Designing an antibody Fv against Pseudomonas RuvA

The target, the DNA replication and repair protein RuvA from Pseudomonas: MNVVSLQPLRDSSQLISVLAGTAAGGFPSPAADYYEPPISLDELLNIRAPHVWIVRVQGESMRDAGIYDGGILIVDRSIAARTGQIVLAYVDNQPLVKRLAKAPDDRWLLESAHPNYKTITPDQYGSIDVFGVVTWDLTKHVC

The starting Fv, heavy and light variable domains: VH: QVQLQESGPGLVKPSETLSLTCTVSGSSLSSSSIHWVRQPPGKGLEGLGVIKGSGSTKYNSALMSRVTISKDNSKSQVSLKMSSLTAADTAVYYCARFKLFTEDNVWGQGTTVTVSS VL: DIQMTQSPSSLSASLGDRVTISCSASQGIDFMLNWYQQKPDGTVKLLIYYALDLTSGVPSRFSGSGSGTDYTLTISSLQPEDIATYYCQQFRSNALTFGGGTKLEIK

Folding the sequences together gives this model.
């Protein structure tokens, strides 16, 4: 999955209204029970500047992990990369979004989440540098 | 702890070939990118090229006809060769291990090379 | 190769001044830029990596900013120990290139 753009994410203290309902015992609650205190997206997304980046991606290679063409990812550079995580990595100086795995010789494998995309093995790259760990993906619905 | 140490001749004649060695300890060359950088007296830093963990190389385009970087993983050594030396090649020569996106960058102490008759 | 143009080439400032050093790349480098401090004894120290990130142990008066082709190193309050030459260096390509340097002196 290819990177289209990469930008640092600034902190925001903006609170977003939460609309929640209750359905205890099948009886609807009064309208006041459907509202909860506002939340901060910074808290929900666990955002910390300057280590958090917004990344726009394209392609299909991570579709089965819920990351779609044109998606927006939140990437945290402060998290240590581990097997099983989805990361932004530079492979031969090109940015890619893939899942980390280990080869038998303890070098990184880069796995796709799509049947038509092969794993990138250590024999297929000259260098690999992990930029950061994907913590959230955001999918925009135009309607 | 990663350490890099340059070694080689301090004085070389014009038109000869410079040969420098960088000895790397505390890290495997098969997973390291090693760069050569020089600084002429009173001037700025100039990158000469890189050898990656895979063994692939990339050189500064202004110098690529004269520069070769190679390595021996078993000896943990990276070599710089530069042909057709002139007085303009007088500089302090450094090797450095760079990792992208981290502060984990290590420089050697540098070795002074003088090109003189 | 990506050319790095650094300005000014030299700079004099008073203690406590805010100092700004600029670095411009011949093409977009996607934050793939380091800032180095070279003390008069020749010692080279990484100050800022990946354009924005402060190296551990570097005082917080140092900061990096910028995007695309244009990047800036800022010292918020100049101290006597900041006398040095400062270099930017891109790593967008494997052919690393450096800016020409900025020699910083205190008035």
């Amino acid at each position: 999955m290819n990177v289209v753009s990469l930008q640092p994410l600034r902190d925001s203290s903006q609170l977003i209204s939460v609309l929640a309902g209750t359905a205890a015992g099948g009886f609807p609650s009064p309208a006041a029970d459907y509202y909860e205190p506002p939340i901060s997206l910074d808290e929900l997304l666990n955002i910390r500047a300057p280590h958090v980046w917004i990344v726009r991606v394209q392609g299909e290679s991570m579709r089965d992990a819920g990351i779609y063409d044109g998606g927006i990812l939140i990437v945290d550079r402060s998290i240590a990369a581990r097997t099983g995580q989805i990361v932004l990595a530079y492979v031969d100086n090109q940015p890619l979004v893939k899942r980390l795995a280990k080869a038998p010789d303890d070098r990184w494998l880069l796995e796709s989440a799509h049947p038509n995309y092969k794993t990138i093995t250590p024999d297929q790259y000259g260098s690999i540098d992990v930029f950061g760990v994907v913590t959230w993906d955001l999918t925009k619905h135009v309607c | 702890q990663v350490q890099l140490q340059e070694s080689g001749p301090g004085l070389v004649k014009p038109s000869e070939t410079l040969s420098l060695t960088c000895t790397v300890s505390g890290s495997s060359l098969s997973s390291s990118s090693i760069h050569w950088v020089r600084q002429p007296p009173g001037k700025g830093l100039e990158g000469l090229g890189v050898i990656k963990g895979s063994g692939s190389t990339k050189y500064n385009s202004a110098l690529m006809s004269r520069v070769t970087i190679s390595k021996d993983n078993s000896k943990s050594q990276v070599s710089l060769k530069m042909s057709s030396l002139t007085a303009a090649d007088t500089a302090v020569y450094y090797c450095a291990r760079f990792k992208l996106f981290t502060e984990d960058n290590v420089w050697g102490q540098g070795t002074t090379v003088t090109v003189s008759s | 190769d990506i050319q790095m143009t650094q300005s000014p080439s030299s700079l004099s400032a008073s203690l406590g001044d805010r100092v700004t050093i600029s670095c411009s790349a011949s093409q977009g480098i996607d934050f793939m830029l380091n800032w180095y401090q070279q003390k008069p004894d020749g010692t080279v120290k990484l100050l800022i990596y990946y354009a924005l990130d402060l190296t551990s142990g570097v005082p917080s008066r140092f900061s990096g900013s910028g995007s695309g082709t244009d990047y800036t190193l800022t010292i918020s309050s100049l101290q006597p120990e900041d006398i040095a030459t400062y270099y930017c260096q891109q790593f967008r390509s494997n052919a690393l290139t450096f800016g020409g340097g900025t020699k910083l002196e205190i008035k």

Residues are numbered sequentially along each chain, not by an antibody convention. Binder residues are marked heavy or light. All structures and binding outcomes are computational estimates, and none has been measured.

The site on the target combines strand residues, including Pro8, Trp53, Tyr90, Asp129 and Phe131, with loop residues such as Arg77, Asn93, Gly126 and Ser127. Each design is made from the working design, the best so far, and compared with it.

The first mutation is heavy Leu100 to Lys, in CDR-H3. The leucine rests against target Asp129 and hydrogen-bonds to it through the backbone. The change is predicted to strengthen binding, and this becomes the working design. Lysine still lies against Asp129 and gains a hydrogen bond to target Asn93, although the backbone bond disappears, as does one from light Arg92 to Asn93. A long polar side chain probably suits these polar neighbors better than leucine.

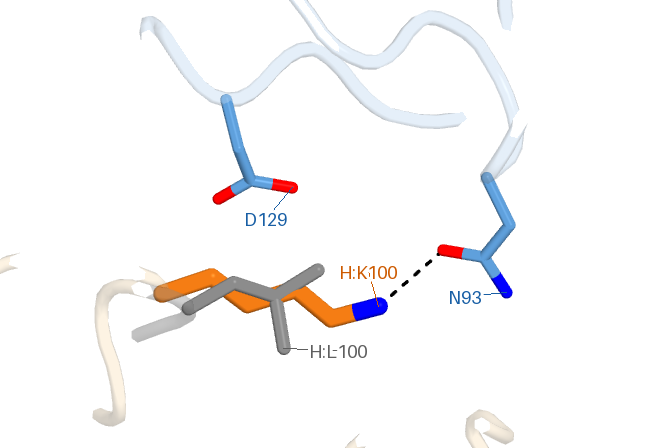
Heavy Leu100 to Lys beside Asn93 and Asp129, with the old side chain gray, the new one orange and target residues blue. Dashes in these pictures mark polar contacts in a single prediction; only those that persist from model to model count as bonds in the text.

The next design combines heavy Lys52 to Tyr, heavy Lys100 to Tyr and light Phe31 to Leu. Heavy Lys52 touches target Gly126, heavy Lys100 meets Asn93 and Asp129, and light Phe31 lies on Pro8 and Trp53. Predicted affinity decreases. The Fv shifts to another pose, with both tyrosines against target Pro104 and Asp105 and the leucine lacking a steady partner. No single mutation can be blamed.

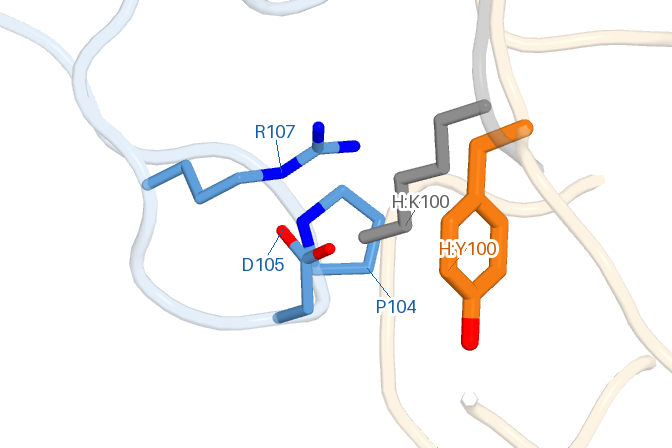
Heavy Lys100 to Tyr near target Pro104, Asp105 and Arg107, with the old binder laid onto the new pose.

Heavy Phe101, also in CDR-H3, sits against target Tyr90, Asp129 and Phe131, while its backbone hydrogen-bonds to Arg77. Changing Phe101 to Met is predicted to weaken binding greatly, and no reliable pose emerges. A flexible hydrophobic chain apparently cannot replace a flat ring among these aromatic residues.

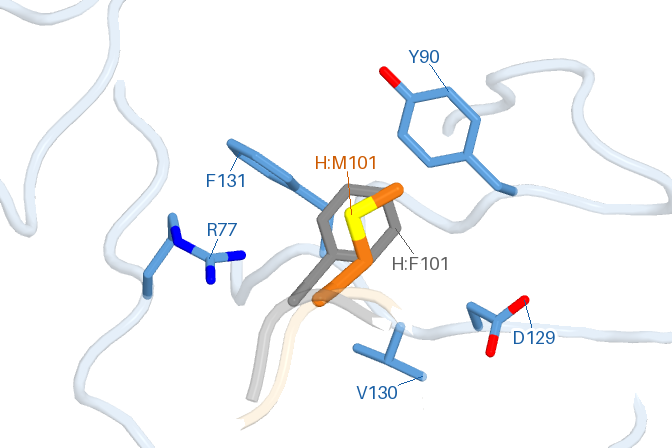
Heavy Phe101 to Met, with target Arg77, Tyr90, Asp129 and Phe131.

In CDR-H2, heavy Ser54 touches target Gly126 and hydrogen-bonds to its backbone. Mutating Ser54 to Lys is predicted to impair binding. Lysine keeps the Gly126 contact but bonds to the backbone of target Tyr125 instead. Its length or charge may fit poorly against this loop.

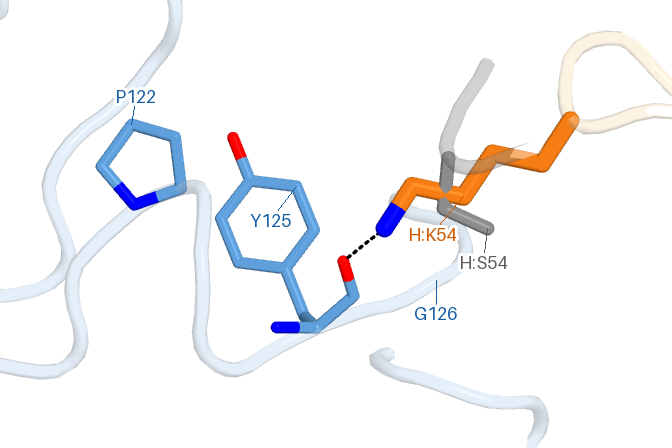
Heavy Ser54 to Lys near target Tyr125 and Gly126.

Heavy Ser54 to Lys is next joined by heavy Phe101 to Leu and light Phe31 to Tyr, altering the contacts at target Gly126, Tyr90 and Phe131, and Pro8 and Trp53, respectively. This design is predicted to bind far more weakly and cannot be placed with confidence. Losing the ring at heavy 101 is a plausible cause, though the lysine is already unfavorable alone.

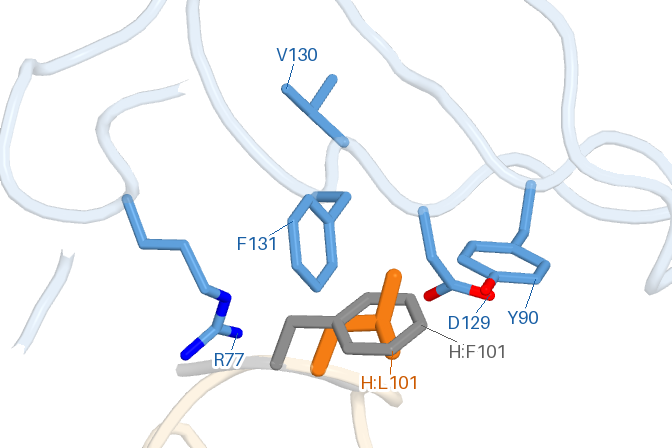
Heavy Phe101 to Leu, with target Arg77, Tyr90, Asp129 and Phe131.

Another design makes heavy Lys52 to Gln, light Tyr50 to Phe and light Ser93 to Ala. The lysine touches target Gly126, the CDR-L2 tyrosine lies against Trp53, Arg77 and Phe131, and the serine has no steady partner. Predicted affinity increases, and all three mutations enter the working design. Glutamine adds a hydrogen bond to target Ser127, phenylalanine keeps the tyrosine's contacts, and alanine grazes target Asn93. Light Arg92 and light Asn94 also gain hydrogen bonds to that asparagine. The added polar contacts may explain the gain, but the credit is shared.

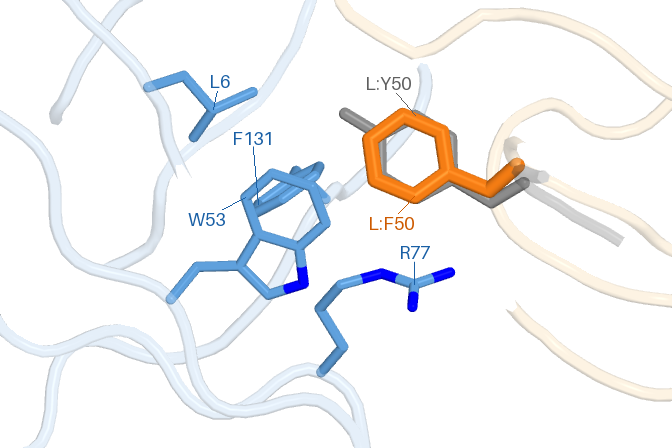
Light Tyr50 to Phe beside target Trp53, Arg77 and Phe131.

Heavy Phe101 to Trp is then combined with light Phe31 to Val and light Tyr49 to Leu. The phenylalanines cover the target's Tyr90 and Trp53 patches, respectively, while the framework tyrosine only brushes Arg77. The combination is predicted to be severely damaging, with no dependable pose. Resizing both rings at once may spoil the fit.

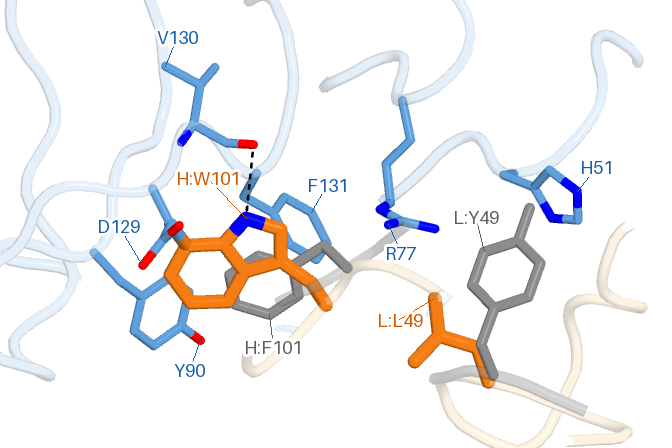
Heavy Phe101 to Trp and light Tyr49 to Leu, with target Arg77, Tyr90 and Phe131.

The following design carries heavy Ser30 to Trp, light Phe50 to Ile and light Ala93 to Ser. Heavy Ser30 and light Ala93 just reach target Arg107 and Asn93, respectively, whereas light Phe50 lies against Trp53, Arg77 and Phe131. The set is predicted to be tolerated without gain and is not kept. All three replacements retain the same partners, suggesting that light 50 needs hydrophobic bulk more than a ring.

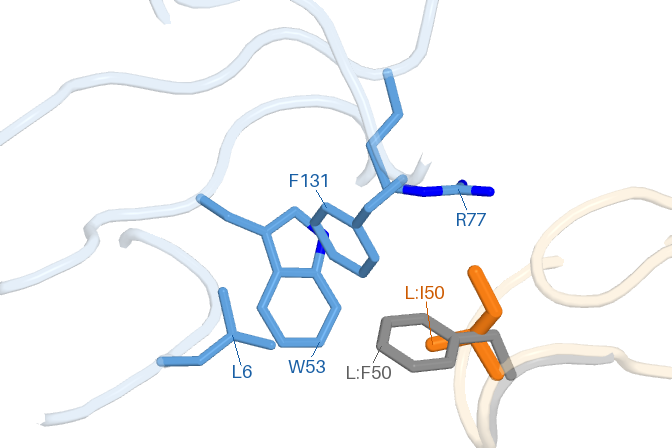
Light Phe50 to Ile beside target Trp53, Arg77 and Phe131.

Heavy Gln52 touches target Gly126 and hydrogen-bonds to Ser127. With Gln52 to Asp, predicted affinity is about the same, so glutamine stays. Aspartate loses Ser127 and comes near the like charge of target Asp92, and heavy Ser54 leaves Gly126. A new backbone hydrogen bond between heavy Gly53 and target Gly126 may compensate.

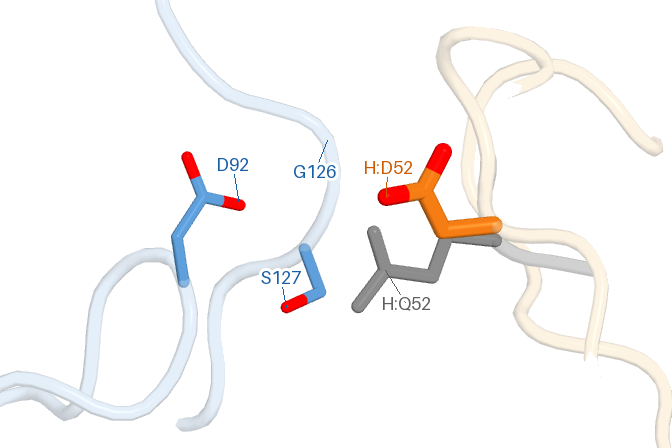
Heavy Gln52 to Asp near target Asp92, Gly126 and Ser127.

Heavy Ser30, in CDR-H1, makes only glancing contact with target Arg107. Ser30 to Pro is predicted to be neutral and is not retained. Proline is just as marginal, and light Leu52 picks up contact with target Pro8. Heavy 30 is probably too peripheral to matter much.

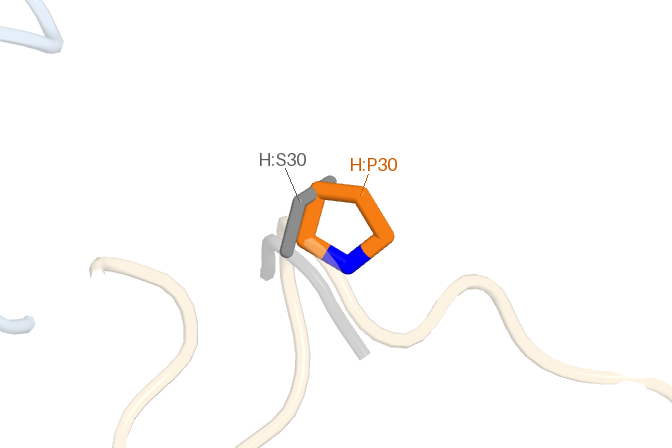
Heavy Ser30 to Pro, with no target residue close enough to be drawn.

Light Asp53 forms a salt bridge with target Arg77. Lengthening Asp53 to Glu leaves predicted binding essentially unchanged, and aspartate remains. Glutamate makes the same bridge, presumably because the flexible arginine accommodates either reach.

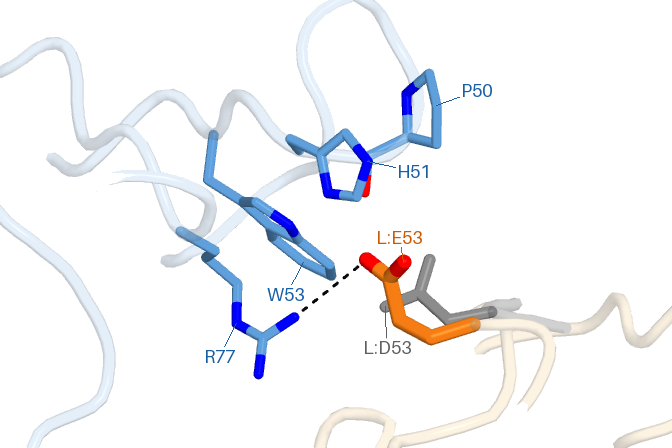
Light Asp53 to Glu near target His51, Trp53 and Arg77.

Next come heavy Phe101 to Ala, light Arg92 to His and light Ala93 to His. The phenylalanine contacts target Tyr90, Asp129 and Phe131. In CDR-L3, the arginine hydrogen-bonds to the backbone of target Asn93, which the alanine skims. Predicted affinity decreases sharply. Heavy Ala101 keeps the backbone bond to Arg77 and touches Phe131, but loses Tyr90 and Asp129. Neither histidine bonds to Asn93, and light Phe50 loses Arg77. A few new contacts nearby apparently cannot offset these losses.

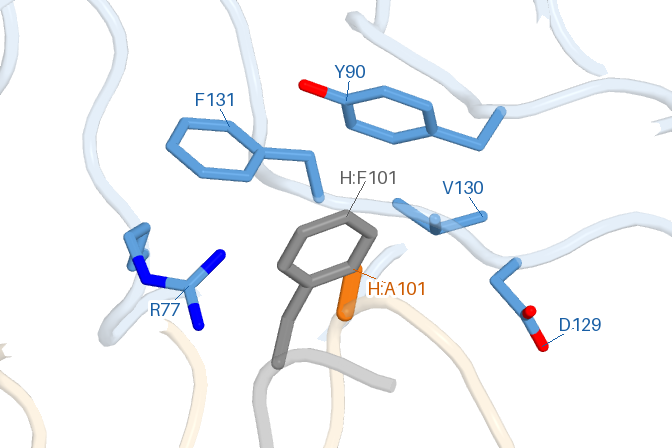
Heavy Phe101 to Ala, with target Arg77, Tyr90, Asp129 and Phe131.

Three light-chain mutations follow: Met32 to Gln, Phe50 to Leu and Asn94 to Ser. The methionine rests on target Tyr90, the phenylalanine on Trp53, Arg77 and Phe131, and the asparagine hydrogen-bonds to Asn93. This design is predicted to bind more tightly and becomes the working design. Leucine and serine preserve their predecessors' contacts. Glutamine largely withdraws from Tyr90, which heavy Lys100 now touches. The smaller side chains may let the interface settle better, though their effects are not separated.

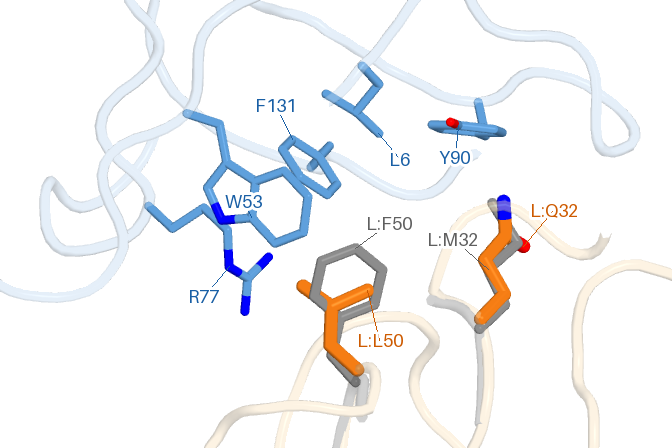
Light Phe50 to Leu and Met32 to Gln, with target Trp53, Arg77, Tyr90 and Phe131.

Heavy Gln52 to Lys and heavy Ser54 to Asn alter residues facing target Gly126, while light Gln32 to Met changes one that scarcely meets Tyr90. Predicted affinity holds steady, and none is kept. Lysine forms a salt bridge with target Asp92, asparagine bonds to the backbone of Tyr125, and methionine regains Tyr90 as heavy Lys100 loses it. The new polar bonds may merely replace interactions with water.

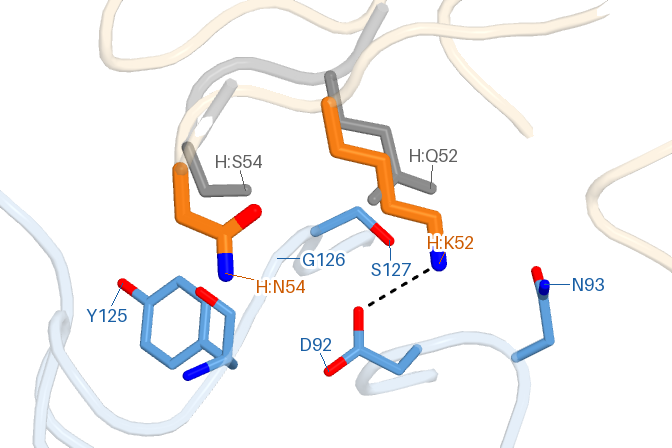
Heavy Gln52 to Lys and Ser54 to Asn near target Asp92, Tyr125, Gly126 and Ser127.

Heavy Ser54 to Asn is also tested alone, again replacing the serine against target Gly126. It is predicted to be tolerated but no better, so serine stays. Asparagine extends the contact to Tyr125, and heavy Gly53 bonds to the Gly126 backbone. A compact, uncharged residue seems to fit where lysine does not.

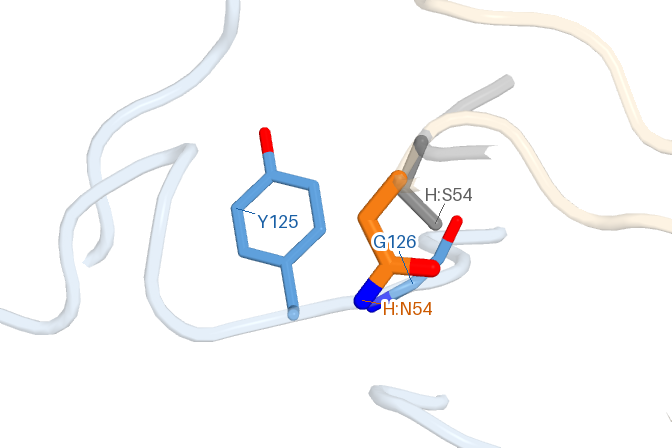
Heavy Ser54 to Asn beside target Tyr125 and Gly126.

A further design has heavy Lys100 to Arg, light Tyr49 to Gly and light Asp53 to Gly. The lysine contacts target Tyr90, Asn93 and Asp129, the tyrosine brushes Arg77, and the aspartate bridges to Arg77 and hydrogen-bonds to His51. Predicted binding barely changes, and the working design stands. Arginine keeps the lysine's partners and adds a salt bridge to Asp129, while neither glycine holds a contact. One bridge may offset the other, or both may contribute little.

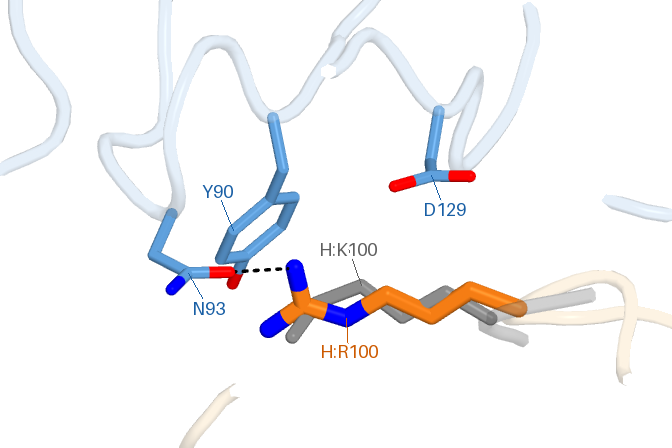
Heavy Lys100 to Arg beside target Tyr90, Asn93 and Asp129.

Heavy Phe101 to Trp is then made alone, enlarging the ring against target Tyr90, Asp129 and Phe131. It is predicted to impair binding severely. Tryptophan keeps those partners and the backbone bond to Arg77, and only the contact of light Leu52 with target Trp53 is lost. The contacts do not explain so large a drop, though the bigger ring may strain the fit.

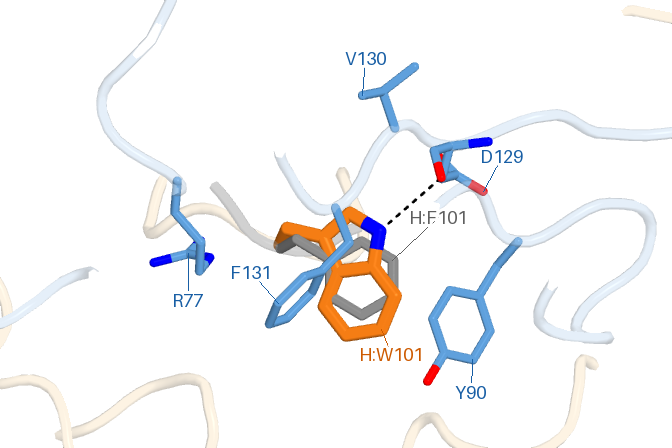
Heavy Phe101 to Trp, with target Arg77, Tyr90, Asp129 and Phe131.

The best design overall carries heavy Gln52 and Lys100 with light Gln32, Leu50, Ala93 and Ser94. It is predicted to bind far more tightly than the starting Fv, with moderate confidence in the modelled interface.

Its sequence is: VH: QVQLQESGPGLVKPSETLSLTCTVSGSSLSSSSIHWVRQPPGKGLEGLGVIQGSGSTKYNSALMSRVTISKDNSKSQVSLKMSSLTAADTAVYYCARFKKFTEDNVWGQGTTVTVSS VL: DIQMTQSPSSLSASLGDRVTISCSASQGIDFQLNWYQQKPDGTVKLLIYLALDLTSGVPSRFSGSGSGTDYTLTISSLQPEDIATYYCQQFRASALTFGGGTKLEIK

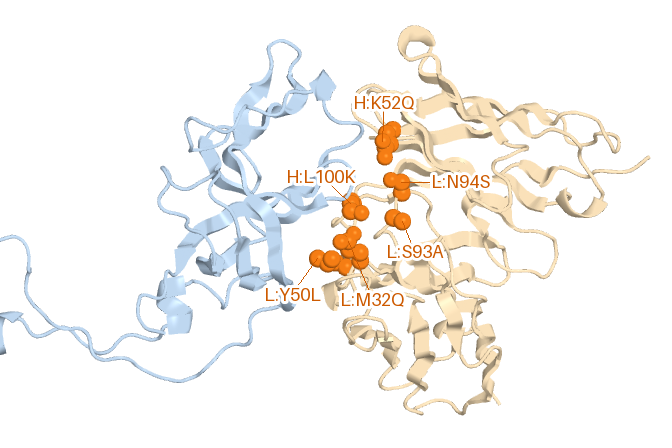
The final complex, with the target pale blue, the binder pale orange and side chains that differ from the start as orange spheres.

Against this target, the predictions favor above all a phenylalanine at heavy 101, lying on target Tyr90, Asp129 and Phe131. Beside it, heavy 100 suits a long basic residue, lysine or arginine, that reaches target Asn93 and Asp129. Light 50 takes a hydrophobic side chain, not necessarily aromatic, against target Trp53 and Phe131. Light Phe31 and Leu52 cover target Pro8 and Trp53, although neither is tested alone.

Around these contacts, the predictions favor hydrogen bonds from light 92 and 94 to target Asn93 and a compact polar residue at heavy 54. Heavy 52 accepts several polar side chains, and an acid at light 53 pairs with target Arg77 without being clearly essential. They argue against replacing heavy Phe101, placing lysine at heavy 54, and assuming that an extra salt bridge must improve binding.